Interviewer: How does a binder cover exposed hydrophobic side chains when acidic groups lie all around them? That is the problem at this site on a DUF695 domain-containing protein from Pseudomonas.

The target sequence is: MSKISIASAVPTNDLDIAKFLHQRFKMSLMGSQKKLSMGEKGFFYTCDLFGNDHVEREKDIRDIVSFFRNKKSPLLFLEIDDDQDWGDLDPENLSEFSISEDEMINTLDSSKGLYE

The starting minibinder, 71 residues long, is: SKVNKNMTRKELKKELQKLVLQAKFKIEIIKLRAEKFKETGSEKIFEKIKENIEELKEILEDIEEAQKLLQ

Modelled complex:
């Protein structure tokens, strides 16, 4: 099962993004600002994408993408295996294994016909 | 394995749908990483592709088991 983690591709101090994360995901406002200021190393959202809550987790991802696109703030995605966690990742490999926002949306859209 | 003989037909069909979604997603991830490997020649990306292929094999085995139980 794949874990999906999301960070801002560049450091940002945008308070509207921090408020969005606070309101939508119940993150502390200060914690959200810290994660956003770290850029690609500040992963603020992580989920197991294909559990029983797959529909809700896909909506979370699409809501994040929609908000960041509206703010013209680029996103970075990391796909990792179920048996990995943050402590096991080699920091030098994070950007090399990253997935672009467009790649992520295209991947999610490829499964759209299975819901119809 | 996410599939077992004690599941109802309704549960098996639902799990099969989720497994197919997982397989399609993993295939797309493998494709993306293959393009990056073609561009970079990175040994680290190649090793990750091999891990993704092993994961896909496990998903396909679960799909096959679900299909057998639905027969």
């Amino acid at each position: 099962m794949s874990k999906i983690s999301i960070a801002s591709a560049v450091p940002t101090n945008d308070l509207d993004i921090a408020k969005f994360l606070h309101q939508r995901f119940k993150m502390s406002l200060m914690g959200s600002q810290k994660k956003l200021s770290m850029g690609e190393k500040g992963f603020f959202y992580t989920c197991d994408l294909f559990g029983n809550d797959h529909v809700e987790r896909e909506k979370d991802i699409r809501d994040i993408v929609s908000f960041f696109r509206n703010k013209k703030s680029p996103l970075l995605f990391l796909e990792i295996d179920d048996d990995q966690d943050w402590g096991d990742l080699d920091p030098e490999n994070l950007s090399e294994f990253s997935i672009s926002e467009d790649e992520m949306i295209n991947t999610l859209d490829s499964s759209k016909g299975l819901y119809e | 394995s996410k599939v077992n003989k004690n599941m109802t037909r309704k549960e098996l069909k639902k799990e099969l749908q989720k497994l197919v979604l997982q397989a399609k997603f993993k295939i797309e991830i493998i494709k993306l990483r293959a393009e990056k490997f073609k561009e970079t020649g990175s040994e680290k990306i190649f090793e990750k592709i091999k891990e993704n292929i092993e994961e896909l094999k496990e998903i396909l085995e679960d799909i096959e088991e679900a299909q057998k139980l639905l027969q």

Designer: Every structure and outcome here is a computed prediction, with no experiment to confirm it. Each mutant makes replacements in the baseline, meaning the best binder so far.

Interviewer: In the binder's first helix, L32 rests against target E103. Is L32→A a downgrade?

Designer: Yes, a predicted downgrade, so the baseline stays. No reliable bound arrangement emerges, but alanine probably leaves too little side chain to cover this spot.

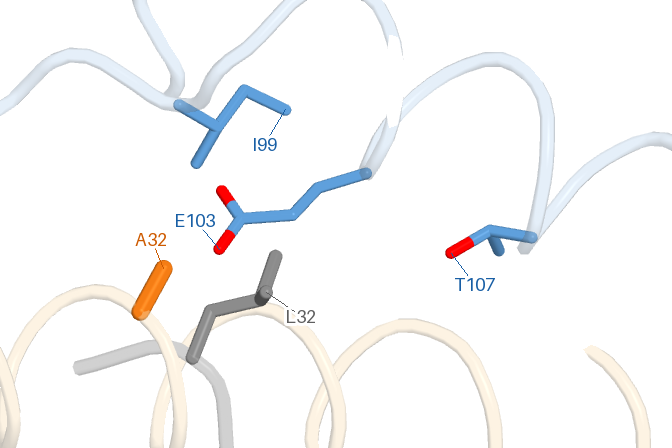
L32→A near target I99, E103 and T107, with the old side chain gray, the new one orange and target residues blue. Each close-up shows one of several predicted models, with close polar atoms joined by dashes; the text counts only contacts that most of the models share.

Interviewer: I29→K + L32→N changes residues touching target E79 and E103, respectively. Should I worry about binding?

Designer: Yes, it is predicted to worsen greatly, and the pair is dropped. The binder cannot be placed with confidence. Losing hydrophobic surface may be why, though either replacement could be responsible.

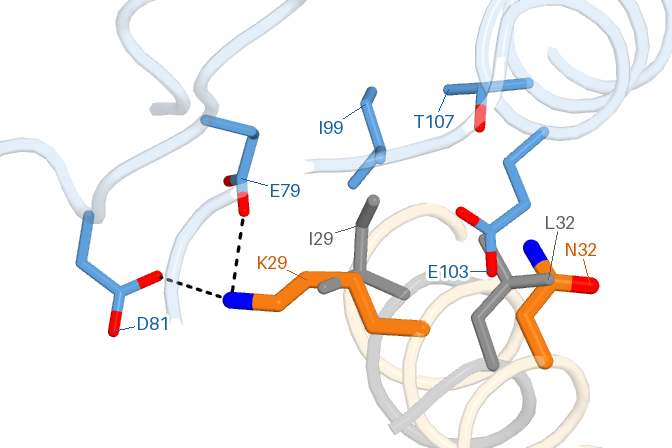
I29→K + L32→N near target E79, D81, I99 and E103.

Interviewer: In L32→I + K36→R, both old residues meet target E103, and the lysine also hydrogen-bonds to the backbone of target S98. A stronger or weaker candidate?

Designer: Stronger, by prediction, and it becomes the baseline. Those contacts persist, and R36 adds hydrogen bonds to the target backbone at S95 and E96. Arginine's broad array of donors may suit these carbonyls, but its contribution cannot be separated from isoleucine's.

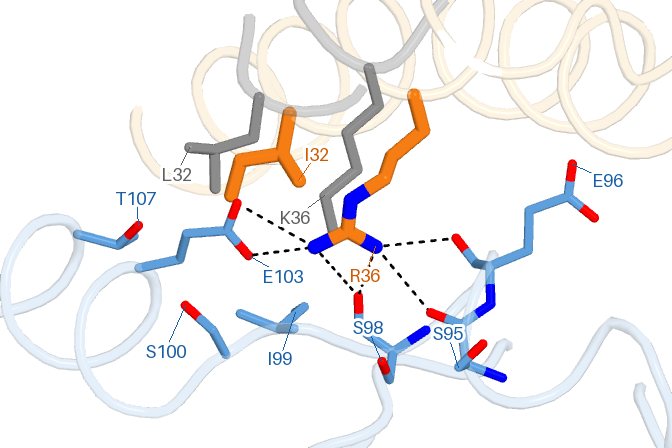
L32→I + K36→R near target S95, E96, S98 and E103.

Interviewer: Take F25→Y + E55→D. Binder F25 sits among target I4, F50, E79, M104 and T107, while E55, in the second helix, lies near target E79 and D81. Is this a step down?

Designer: Yes, a computed step down, so it is set aside. The tyrosine shifts toward target L49, L108 and S111, the aspartate has no steady partner, and binder L21 loses target F50 and L114. The added hydroxyl may disturb packing, though neither replacement is tested alone.

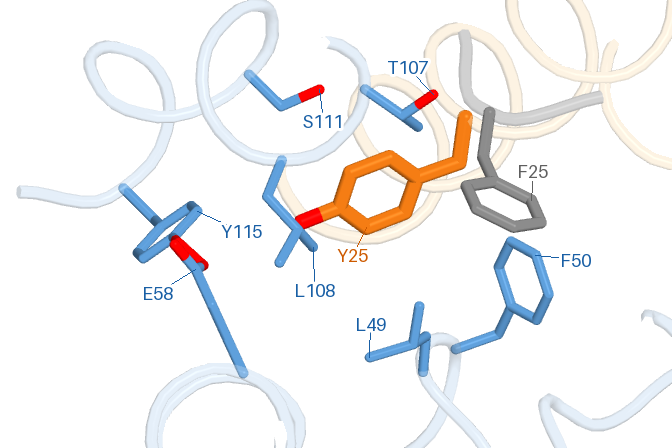
F25→Y near target L49, F50, T107, L108 and S111.

Interviewer: F25→L + S42→Y changes that same phenylalanine and a loop serine that hydrogen-bonds to target E96. Might it wreck binding?

Designer: Yes, predicted binding is far worse, and the baseline stands. There is no dependable complex to inspect. Leucine may underfill the ring's space, or tyrosine may crowd the loop.

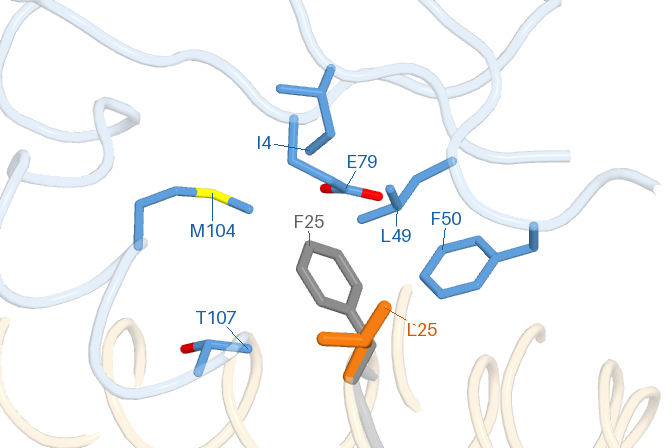
F25→L laid onto the earlier design's pose, near target I4, F50, M104 and T107.

Interviewer: Binder L21, in the first helix, touches target F50, H54, L114 and Y115. Is L21→M stronger or weaker?

Designer: Stronger in the prediction, and it is carried forward. Methionine keeps only target H54, so its own contacts don't explain the gain. Its flexibility may let the helix settle, since binder F25 now reaches target S2 and L108.

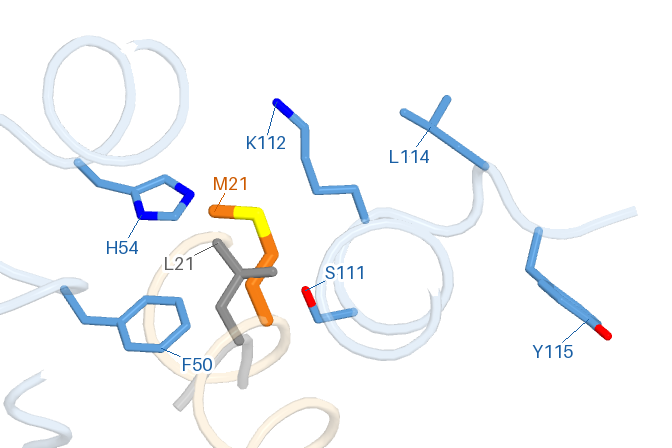
L21→M near target F50, H54, L114 and Y115.

Interviewer: In the second helix, binder K48 hydrogen-bonds to target Q84 and leans on target F97. Should K48→I count as a downgrade?

Designer: No, a predicted upgrade and the new baseline. Isoleucine lies against target E96 and F97, while binder R33 gains a hydrogen bond to the latter's backbone. A compact hydrophobic group plausibly fits beside that aromatic ring better than a long, charged one.

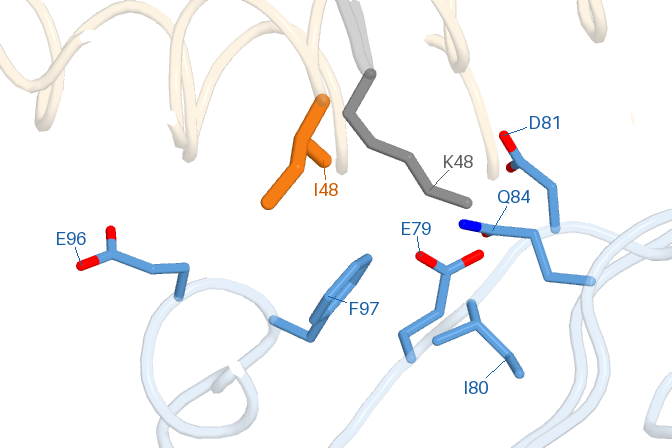
K48→I near target Q84, E96 and F97.

Interviewer: Binder I29 now touches target E79, I99 and T107. Is I29→V cause for concern?

Designer: No, it seems to leave predicted binding alone, and the baseline keeps isoleucine. Valine touches only target E79, suggesting that the extra reach matters little.

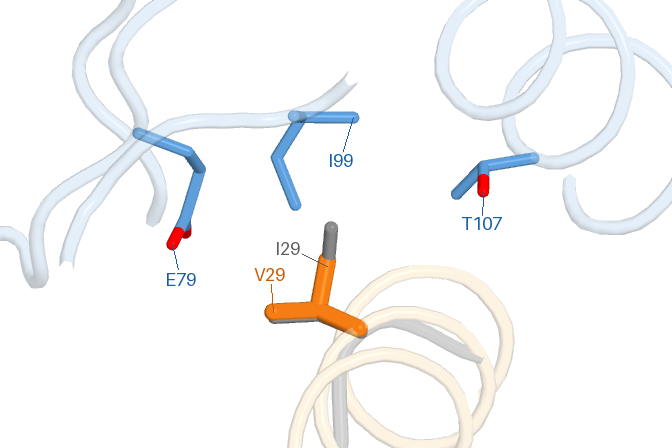
I29→V near target E79, I99 and T107.

Interviewer: Binder I32 nestles against target I99 and E103. Would I32→R strengthen or weaken the candidate?

Designer: It is predicted to weaken it greatly, so isoleucine stays. Arginine touches target E103 without forming a salt bridge and loses target I99, while binder F25 loses target L108 and S111. Together with the alanine result, this suggests a need for hydrophobic bulk despite the nearby acid.

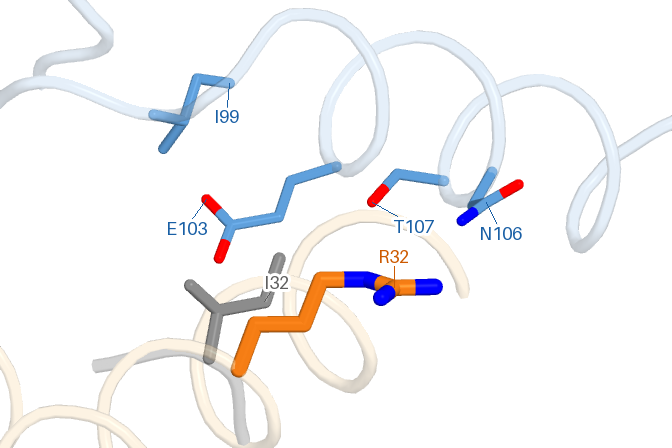
I32→R near target I99, E103, N106 and T107.

Interviewer: K2, in the binder's opening loop, contacts target M1. Is K2→R a downgrade?

Designer: No, essentially a lateral move as computed, and it is not kept. Arginine retains that contact and hydrogen-bonds to the backbone of target F50. A bond from a presumably mobile chain end may be worth little.

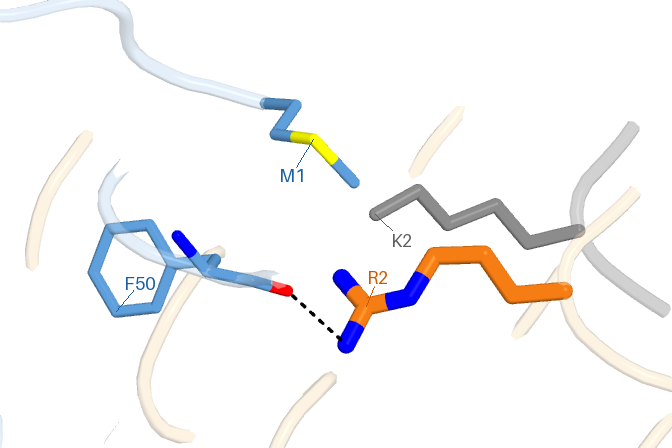
K2→R near target M1 and F50.

Interviewer: Consider R36→F + E55→W. The arginine bonds to the target's S98 backbone and E103 side chain. The glutamate bonds to the target's M1 backbone and sits by its D81 and D83. Should I worry?

Designer: Yes, binding is expected to worsen, so neither is adopted. Tryptophan lies along target D81, D82 and D83, hydrogen-bonding to the last, but phenylalanine finds no steady partner. Losing arginine's polar bonds is a plausible cause, though the pairing leaves that open.

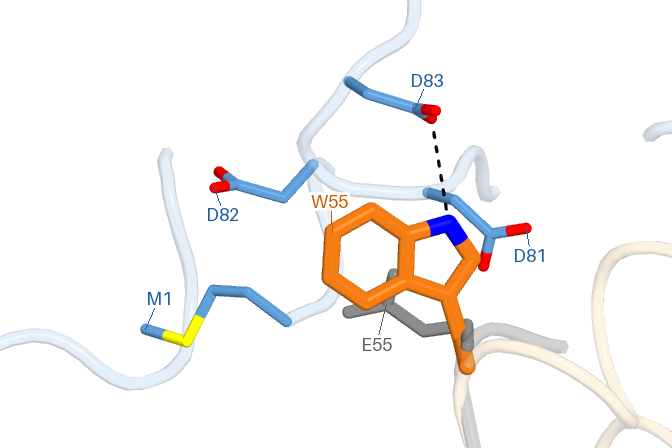
E55→W near target M1, D81, D82 and D83.

Interviewer: Binder E28, in the first helix, rests on target T107 and S110. Is E28→L stronger or weaker?

Designer: Neither; it is modelled as equivalent, and the baseline holds. Leucine touches the same residues, so the charge here seems dispensable.

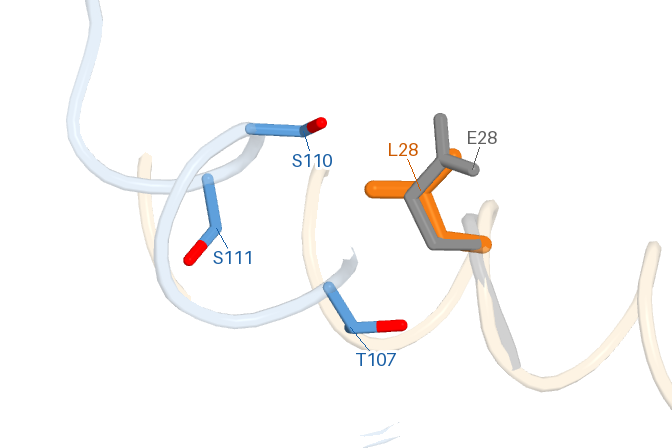
E28→L near target T107, S110 and S111.

Interviewer: E51→S + E58→R alters the second helix. Binder E51 hydrogen-bonds to target Q84 and lies near target D81, while binder E58 has no steady contact. A downgrade?

Designer: No, a predicted upgrade, and both enter the baseline. Serine hydrogen-bonds to target D81, and arginine forms a salt bridge with target D83. Trading negative charges for complementary groups probably suits this acidic stretch, though neither replacement can claim the credit alone.

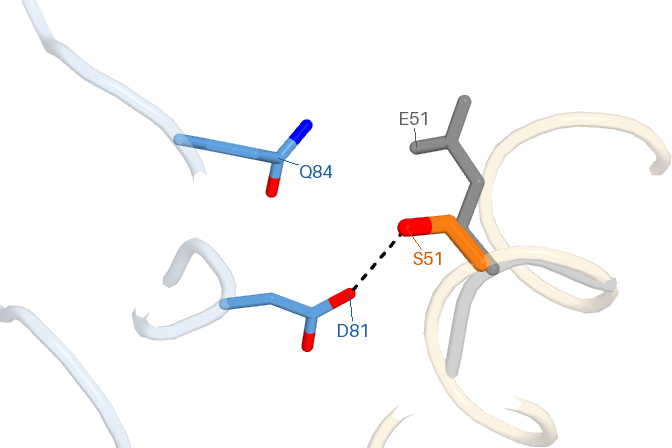
E51→S near target D81 and Q84.

Interviewer: Binder E55 still bonds to the target's M1 backbone, beside its D81, D82 and D83. Could E55→S spoil binding?

Designer: No, predicted binding is about the same, and glutamate stays. Serine only rests against target D81. Relief from repulsion may offset the lost hydrogen bond.

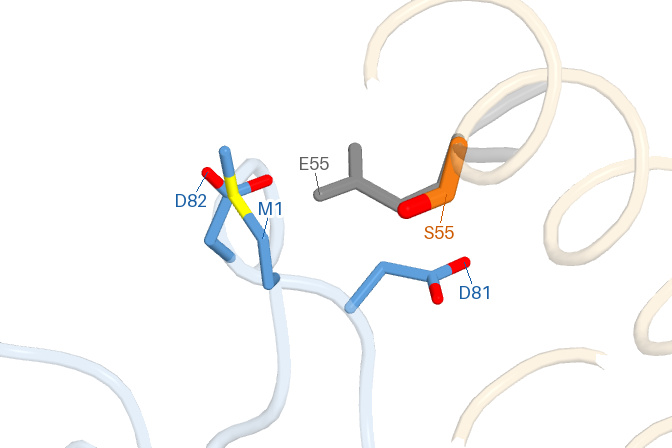
E55→S near target M1, D81 and D82.

Interviewer: With K18→V + I45→T, the first-helix lysine hydrogen-bonds to target G51 and N52, and the second-helix isoleucine just grazes target E96. Stronger or weaker?

Designer: Neither, by prediction, so the baseline is unchanged. Valine meets target F50 as binder M21 loses it, and threonine hydrogen-bonds to target E96. The gains and losses may cancel.

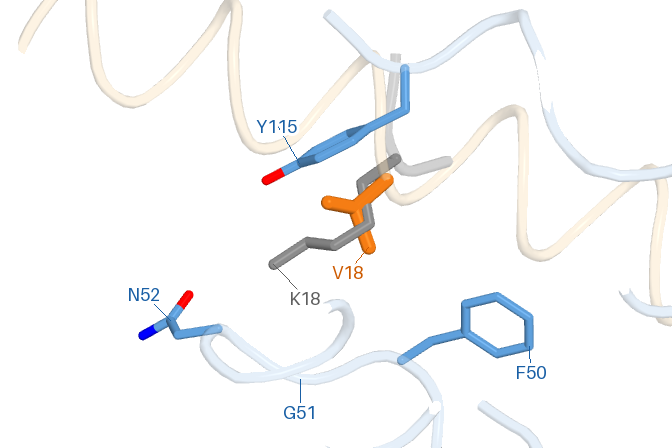
K18→V near target F50, G51 and N52.

Interviewer: Binder I48 sits against target E96 and F97. Is I48→M a step backward?

Designer: Yes, a large one in the prediction, and it is discarded. Methionine keeps only target F97, binder R33 loses its bond to that residue's backbone, and binder K44 loses target N93 and E96. Isoleucine's branched shape seems to matter beyond simple hydrophobicity.

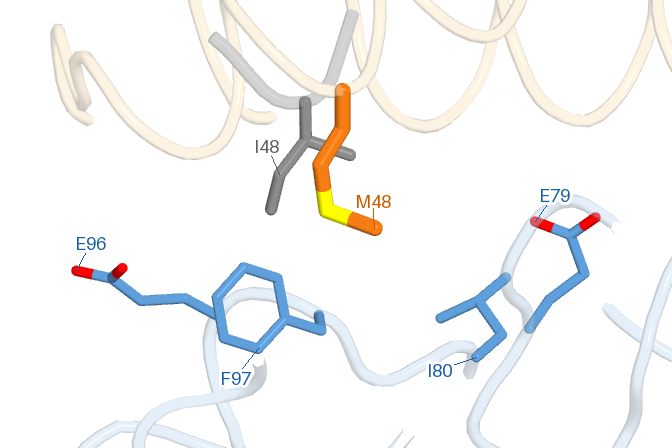
I48→M near target E79, I80, E96 and F97.

Interviewer: F25→L + I48→M combines that replacement with removal of the ring lying among target L49, F50, M104, L108 and their neighbors. Should I be worried?

Designer: Yes, binding is predicted to fall sharply, and the baseline stays. No trustworthy placement emerges. I48→M is already very damaging alone, so this says little about leucine itself.

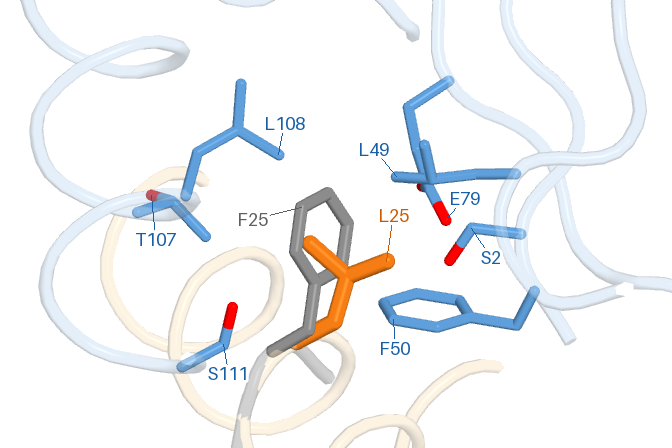
F25→L laid onto the earlier design's pose, near target L49, F50, T107 and L108.

Interviewer: What about R33→N + S42→A? The first-helix arginine forms a salt bridge with target E79 and bonds to the target backbone at E79 and F97. The serine bonds to target E96. Stronger or weaker?

Designer: Far weaker, as computed, so it is not kept. Neither new residue holds a steady contact. Asparagine probably lacks the reach and charge, and alanine has no hydroxyl, but their shares of the loss are unknown.

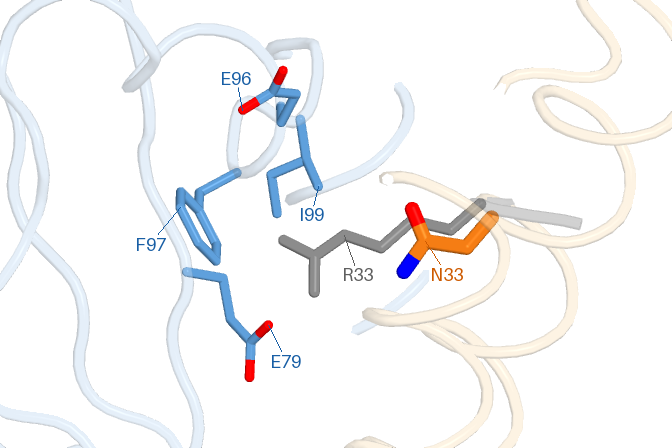
R33→N near target E79, E96, F97 and I99.

Interviewer: Which design comes out best overall?

Designer: The one carrying L21→M + L32→I + K36→R + K48→I + E51→S + E58→R. It is predicted to be far better than the start, with a confidently modelled interface.

Its sequence is: SKVNKNMTRKELKKELQKLVMQAKFKIEIIKIRAERFKETGSEKIFEIIKSNIEELKRILEDIEEAQKLLQ

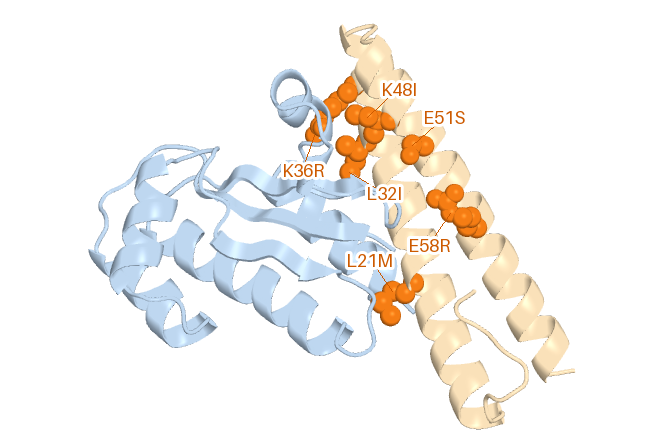
The whole final complex, with the target pale blue, the binder pale orange and side chains that differ from the start as orange spheres.

Interviewer: So what does this target want from a binder?

Designer: The predictions favor well-fitted hydrophobic side chains flanked by hydrogen-bond donors and positive charges. On the binder, that means phenylalanine at 25 against the patch around target F50, flexible methionine at 21, a medium aliphatic residue at 32 beside target I99, and isoleucine at 48 against target F97.

Around these, they favor arginines at binder positions 33, 36 and 58, facing target E79, E103 and D83, and serines at 42 and 51, facing target E96 and D81. The evidence for these polar residues, and for position 25, comes only from paired replacements. Binder positions 2, 28, 29 and 55 each tolerate a lone replacement, as 18 and 45 do a joint one.

The predictions argue against alanine or arginine at 32, methionine at 48, and combinations that remove the binder's F25, R33 or R36. Positive charge seems most useful where it can reach a partner without sacrificing hydrophobic packing.